Q: The target is the hydrogenase maturation factor HypA, from the PVC group.

Target sequence: MHELSLMNNLLTDAIAAANGAPLRALKVRVGPLSGVVIESLQFAFDALTPGTPAEGARLDIEETAPLFHCPHCQTSYTTPVGNYQCPACLATDGELRGGCELDLISIEVPDHV

Starting antibody Fv: VH: QVQLVQSGAEVKKPGASVKVSCKASGYWFDDYYIHWVRQAPGQGLEWMGYINPYGDYTKYAQNFQDRVTMTRDTSISTAYMELSRLRSDDTAVYYCARNDMRKQSVNLPYYWGQGTTVTVSS VL: DIVMSQSPSSLSASVGDRVTITCKSSQSLFSDLLQKYRLAWYQQKPGKSPKLLIYWASTRESGVPDRFSGSGSGTDFTLTISSLQPEDFATYYCQQRSSGATFGQGTKLEIK

Co-folded model of the target and the binder:
Amino acid sequence: MHELSLMNNLLTDAIAAANGAPLRALKVRVGPLSGVVIESLQFAFDALTPGTPAEGARLDIEETAPLFHCPHCQTSYTTPVGNYQCPACLATDGELRGGCELDLISIEVPDHV
Amino acid sequence: QVQLVQSGAEVKKPGASVKVSCKASGYWFDDYYIHWVRQAPGQGLEWMGYINPYGDYTKYAQNFQDRVTMTRDTSISTAYMELSRLRSDDTAVYYCARNDMRKQSVNLPYYWGQGTTVTVSS
Amino acid sequence: DIVMSQSPSSLSASVGDRVTITCKSSQSLFSDLLQKYRLAWYQQKPGKSPKLLIYWASTRESGVPDRFSGSGSGTDFTLTISSLQPEDFATYYCQQRSSGATFGQGTKLEIK
């Protein structure tokens, strides 16, 4: 499952960033155009974390929306996946500017030190 | 310097509950997991569960899932294990243990308390 | 829960002997994230709390004598004491950390 490989990379980065501290939580940003299935990403997290510094941590997933730039209206717009028309001029040649994210945004570790 | 000091021995009747305390010193209490492990007389070690450093995640062994509650109070550096609906086969020494090495952790019981004897008899 | 089976349940040996204790798990203990086996060995002397000897199947804990070694992979693991000393009289436990933290039933080592 490719979500296992993706989560493995995110966890490797999170554990390294925590420098051995136990993780309380990590926050991941996921776009609807990333090709990632959220439930599979959660499953991968649950499968990979036992016996590691991330064991028992909370996975917080921030979902984004598709973001386009209309070259005709010189404006940004968002739209449901599968409908890429500019809401002002109905053009279908909008430039993709967001919605493909799969990023580790932050981690939570102990407050002291 | 790491010390885990557990509450004293308890004698209980079947059907009662017991709550064992484990007071920690010599380290940053909220950096480490606390495991609970028991050992019946003449028997092996039986892992009961753990609580994470923040107190918002617990993992229990299946045999204890419906009877055990693990909590912690950071303000007094103390962890607790409560076992309900006691039976005579719950007679054992109950240990708390802090997990091993933050940076290389496989989350193993490493520093152990002195143990608390719980006797369940009619 | 993952079942851990140790063998033998007990054994007697002389000072200087090489002893081997085995531990089998009901499923693989390999961690893709850690690239390690989540298997540990403990020593418990009478009246004492357990002491960690080996973690990640083969990594010796600090202060543990070189005569203790761990090996194995997948589901099959071995603790070896290469030259038994009088202070090695104890019960030995394996423990997995893949799902919960199940112990094996223990192996009692008696010195003749």

A: All structures here are computed, so every effect on binding is a prediction, not a measurement.

Q: Numbering each chain sequentially, the first trial puts methionine in place of VH Asp31 in CDR-H1 and isoleucine in place of VH Tyr57 in CDR-H2. The aspartate touches HypA Pro110 and hydrogen-bonds to His112, while the tyrosine rests on HypA Gly56. What is the net effect on binding?

A: Essentially none is predicted, so the start remains the incumbent. Methionine touches both of the aspartate's partners without the hydrogen bond, and isoleucine finds no lasting contact. Neither lost interaction seems essential.

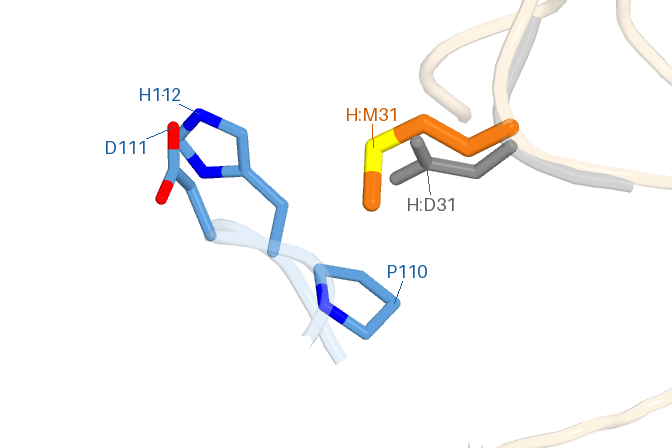
Methionine (orange) in place of VH Asp31 (gray) near HypA Pro110, Asp111 and His112 (blue), with the old binder overlaid on the new pose. Only one of the repeated predictions is pictured each time, with dashes for its possible hydrogen bonds; only those that persist from model to model count as bonds in the text.

Q: VH Arg102, in CDR-H3, has no stable contact with HypA. Does binding rise with asparagine in its place?

A: No, predicted binding stays flat, and the incumbent stands. Asparagine doesn't engage HypA either, which probably explains the indifference, although VH Ser105 now meets HypA Pro53.

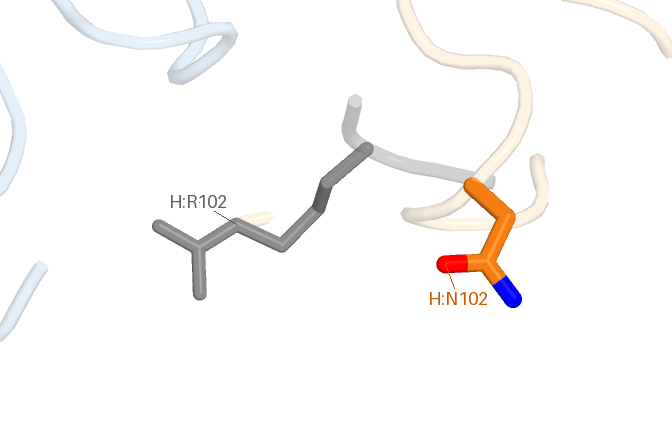
Asparagine in place of VH Arg102, with the old binder overlaid on the new pose and no HypA residue close enough to draw.

Q: In CDR-H1, VH Trp28 lies against HypA His112, and VH Tyr33 touches HypA Glu55 and hydrogen-bonds to its backbone. With glutamine in place of Trp28 and histidine in place of Tyr33, does the antibody bind more or less avidly?

A: Apparently neither; modelled binding looks unchanged, and neither mutation is kept. Glutamine still touches His112 and histidine preserves the backbone bond, which may be enough despite lost packing on HypA Glu55 and Gly56.

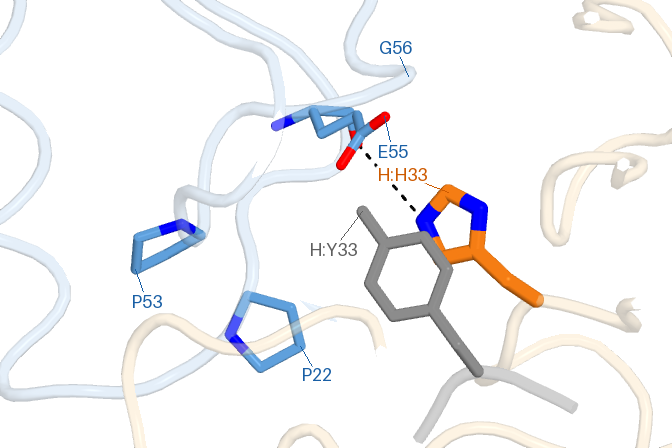
Histidine in place of VH Tyr33, with HypA Pro22, Pro53, Glu55 and Gly56.

Q: VL Ser98, in CDR-L3, only grazes HypA Pro50. Would the antibody bind better or worse with aspartate in its place?

A: Neither; binding is expected to be similar, so serine stays. Aspartate also just brushes Pro50, probably too lightly for its charge to matter. VL Arg38 and Arg97 add contacts with HypA Gly51, to no evident benefit.

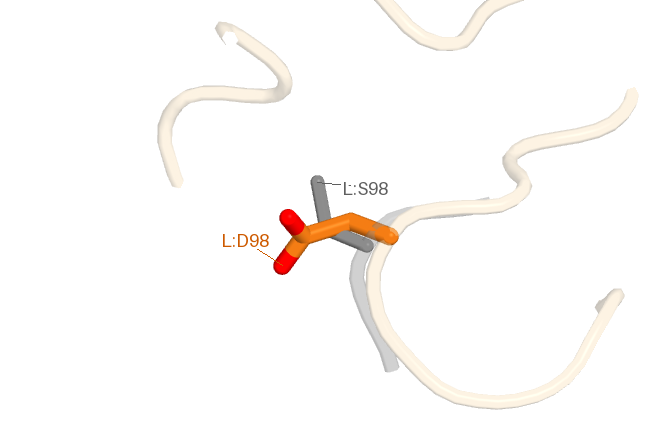
Aspartate in place of VL Ser98, with no HypA residue near enough to show.

Q: VL Arg38, in CDR-L1, hydrogen-bonds to the backbone of HypA Pro50. How does tryptophan in its place alter recognition?

A: Predicted recognition worsens sharply, and the mutation is dropped. The complex cannot be modelled reliably, so its contacts are unknown. The rigid double ring may be too bulky beside this HypA loop.

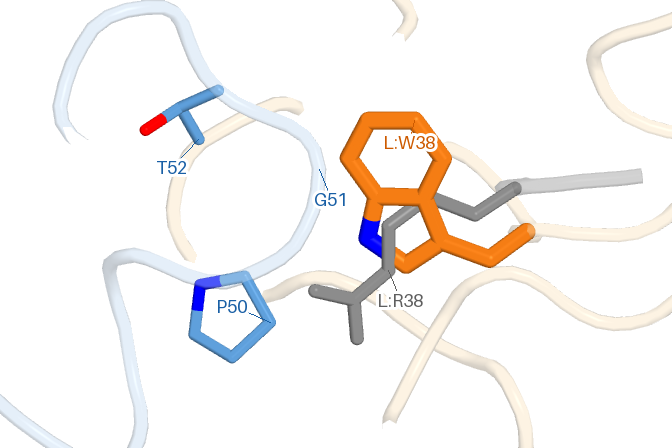
Tryptophan in place of VL Arg38, with HypA Pro50, Gly51 and Thr52.

Q: VL Arg97, in CDR-L3, leans on HypA Gly51 and forms a salt bridge with Glu55. Does threonine in its place reduce binding?

A: No, it increases predicted binding, and this variant becomes the incumbent. Threonine scarcely reaches Gly51, and the salt bridge is gone. Elsewhere, VH Asp31 meets HypA Val113, while VH Asp30 hydrogen-bonds to HypA His112 but nears the like-charged Asp111. The local contacts don't explain the gain; perhaps a shorter side chain lets the antibody settle differently.

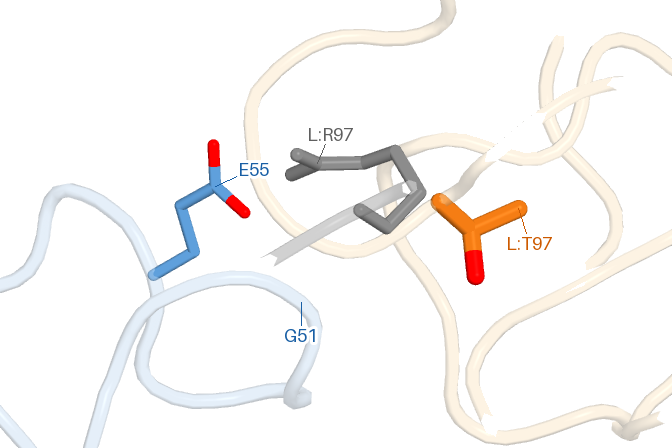
Threonine in place of VL Arg97, with HypA Gly51 and Glu55.

Q: In this incumbent, VL Arg38 touches HypA Gly51 as well as bonding to the Pro50 backbone. What is the net effect of leucine in its place?

A: A net gain in computed binding, so leucine joins VL Thr97 in the incumbent. It keeps the Gly51 contact, though the Pro50 bond disappears, as does the bond between VH Asp30 and HypA His112. Taken with the tryptophan result, this suggests that the spot suits a nonpolar side chain of moderate size.

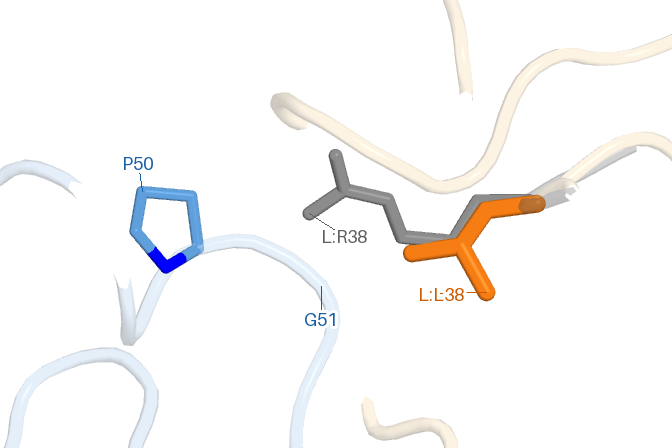
Leucine in place of VL Arg38, with HypA Pro50 and Gly51.

Q: VL Leu33, in CDR-L1, now sits against HypA's helical Asn8, Leu11 and Ile15 and its loop residue Thr52. Does binding rise with tyrosine in its place?

A: No, it is predicted to fall, and the incumbent holds. Tyrosine trades Asn8 for HypA Thr12 and keeps the other partners. Its larger, hydroxyl-tipped ring may fit this mostly nonpolar patch less comfortably.

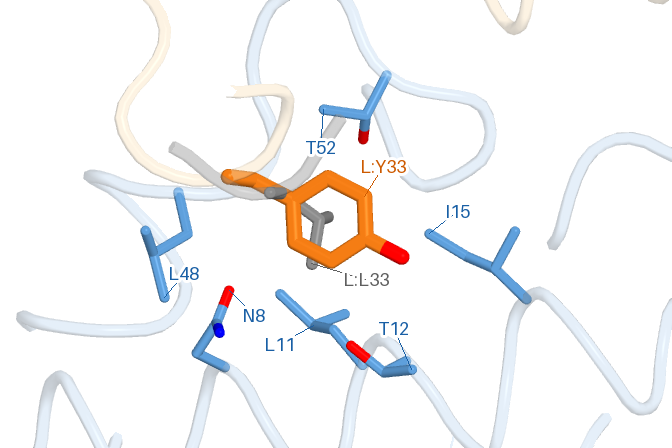
Tyrosine in place of VL Leu33, with HypA Asn8, Leu11, Thr12, Ile15, Leu48 and Thr52.

Q: VH Ser105, in CDR-H3, skims HypA Gly51, and VL Ser98 now shares a backbone-to-backbone hydrogen bond with that glycine. With arginine in place of Ser105 and proline in place of Ser98, does the antibody bind more or less avidly?

A: Less avidly, the prediction suggests, so both serines stay. Arginine finds no steady partner, and proline only brushes HypA Pro50 and Gly51. VH Tyr54 also loses a bond to the backbone of HypA Val109. Proline restricts the backbone and lacks an amide hydrogen, which could explain the missing Gly51 bond, but neither mutation can be blamed alone.

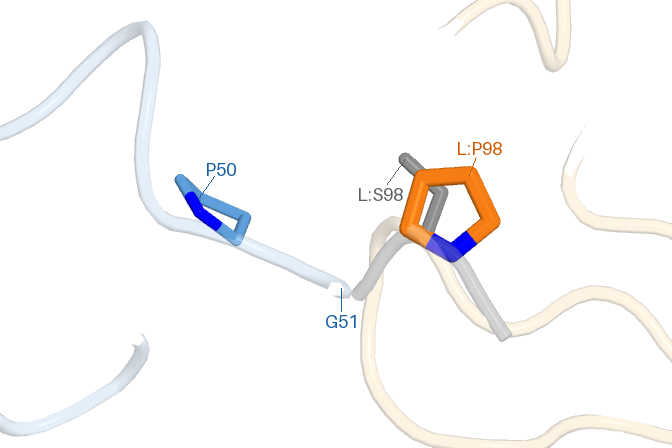
Proline in place of VL Ser98, with HypA Pro50 and Gly51.

Q: In CDR-L1, VL Asp32 hardly reaches HypA Asn8 and Leu48, while VL Leu33 touches HypA Asn8, Leu11, Ile15 and Thr52. Would binding be better or worse with leucine in place of Asp32 and valine in place of Leu33?

A: Better, as modelled, and both enter the incumbent. The new leucine rests on Leu48, and valine meets Leu11, Leu48 and Thr52. Covering HypA's helical leucines with hydrocarbon while removing a nearby charge plausibly helps, though each mutation's share is unknown.

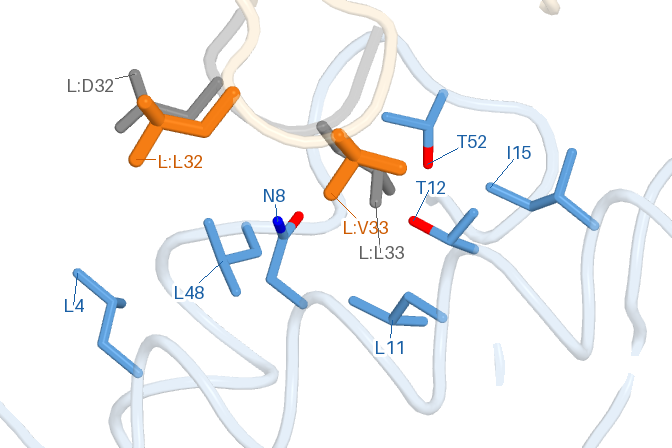
Leucine in place of VL Asp32 and valine in place of VL Leu33, with HypA residues including Asn8, Leu11, Leu48 and Thr52.

Q: In CDR-H3, VH Gln104 contacts HypA Pro53, and VH Val106 contacts HypA Glu55. How do valine in place of Gln104 and asparagine in place of Val106 alter recognition?

A: Predicted recognition is about the same, so the incumbent stays. Neither new residue holds a contact, and VL Ser98 loses its backbone bond. New hydrogen bonds may compensate, from VH Tyr54 to the HypA Pro22 backbone and from VH Tyr57 to Glu55.

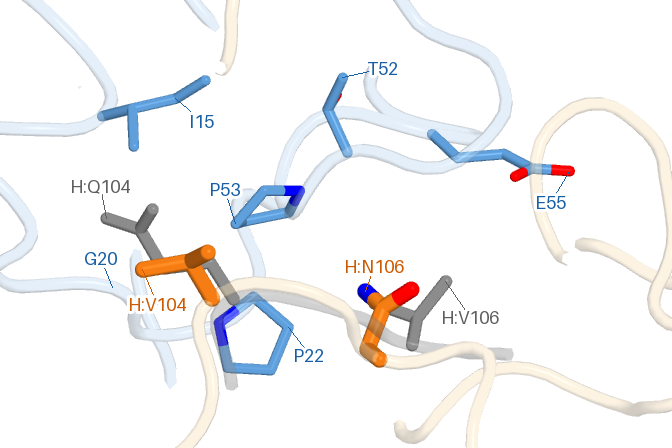
Valine in place of VH Gln104 and asparagine in place of VH Val106, with HypA residues including Pro22, Pro53 and Glu55.

Q: VH Met101, in CDR-H3, spans HypA Gly20, Ala21, Pro22 and Val113, and VL Leu34, in CDR-L1, touches HypA Thr52. Do valine in place of Met101 and serine in place of Leu34 reduce binding?

A: Yes, they greatly reduce predicted binding and are discarded. Valine reaches only Pro22 and Val113, serine has no lasting contact, and VH Gln104 shifts from HypA Pro53 to Gly20. Lost nonpolar packing is the likely cost, but either mutation could dominate.

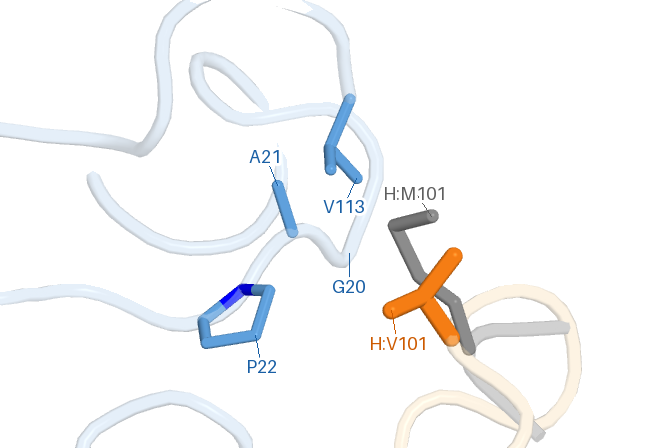
Valine in place of VH Met101, with HypA Gly20, Ala21, Pro22 and Val113.

Q: What is the net effect of phenylalanine in place of VL Leu34, which lies against HypA Thr52?

A: A net loss in modelled binding, so leucine remains. The ring touches Thr52 and HypA Pro53, but VH Gln104 loses Pro53 and VL Val33 loses HypA Leu11. The extra bulk may displace its neighbours.

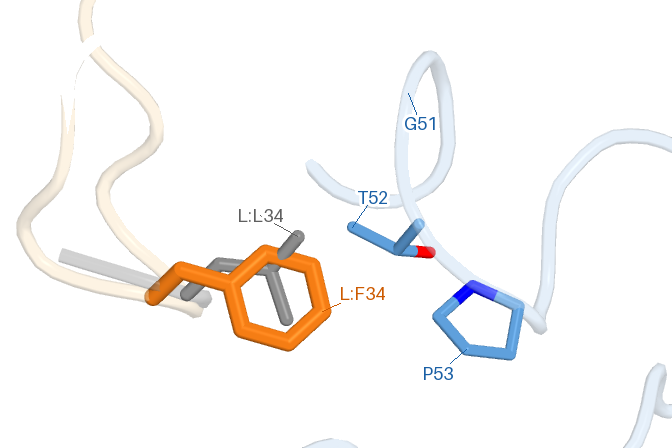
Phenylalanine in place of VL Leu34, with HypA Gly51, Thr52 and Pro53.

Q: VH Asp31 lies along HypA Pro110, His112 and Val113. Does binding rise with glutamate in its place?

A: No, computed binding stays flat, and aspartate is retained. The longer side chain touches Pro110 and His112 and hydrogen-bonds to the backbone of His112 and Val113. VH Asp30 also bonds to His112, while VH Met101 loses HypA Ala21. Bonds to a chain end may gain little over bonds to water.

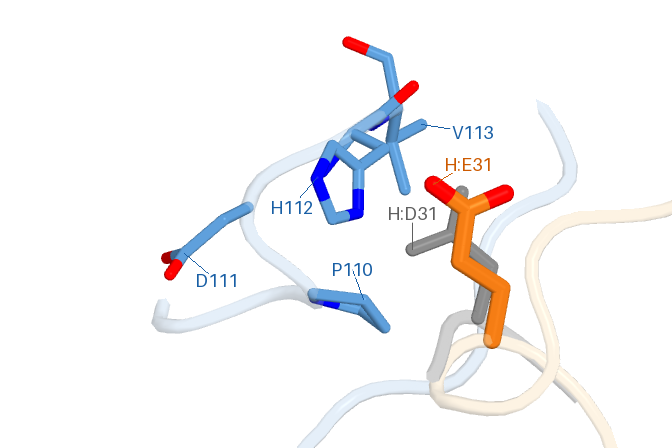
Glutamate in place of VH Asp31, with HypA Pro110, Asp111, His112 and Val113.

Q: Which design ranks best overall?

A: The incumbent carrying VL Leu32, Val33, Leu38 and Thr97, with VH unchanged. It is predicted to bind far better than the start, with a confidently modelled interface.

Its sequence: VH: QVQLVQSGAEVKKPGASVKVSCKASGYWFDDYYIHWVRQAPGQGLEWMGYINPYGDYTKYAQNFQDRVTMTRDTSISTAYMELSRLRSDDTAVYYCARNDMRKQSVNLPYYWGQGTTVTVSS VL: DIVMSQSPSSLSASVGDRVTITCKSSQSLFSLVLQKYLLAWYQQKPGKSPKLLIYWASTRESGVPDRFSGSGSGTDFTLTISSLQPEDFATYYCQQTSSGATFGQGTKLEIK

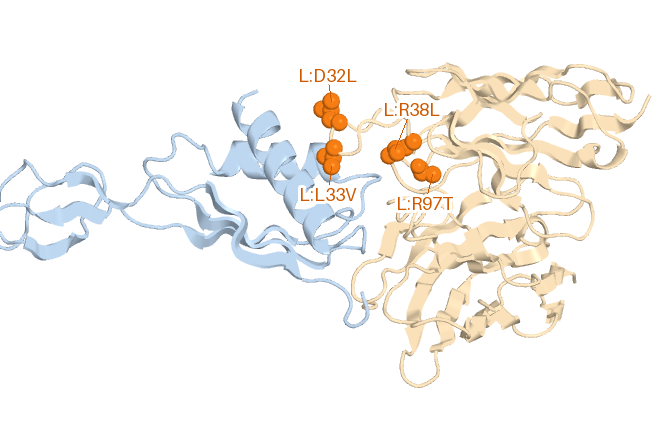
The whole final complex, with HypA pale blue, the antibody pale orange and the side chains that differ from the start as orange spheres.

Q: What does HypA want from a binder?

A: The predictions favor aliphatic side chains of modest size in CDR-L1: VL Leu32 and Val33 against the patch formed by HypA Leu11 and Leu48, VL Leu34 on HypA Thr52, and VL Leu38 on HypA Gly51. In CDR-L3, they prefer threonine to arginine at VL 97, beside a Ser98 whose backbone bonds to that glycine.

In the favored design, VH Met101 stretches across HypA Gly20 to Pro22, VH Tyr33, Tyr50 and Asn107 hydrogen-bond to HypA Glu55, and VH Asp56 pairs with HypA Arg24, though no trial isolates their contributions. Extra hydrogen bonds to HypA's tail bring no predicted gain.

The predictions argue against tyrosine at VL 33, phenylalanine at VL 34 and especially tryptophan at VL 38. They also disfavor combining arginine at VH 105 with proline at VL 98, and strongly disfavor shortening VH Met101 and VL Leu34 together.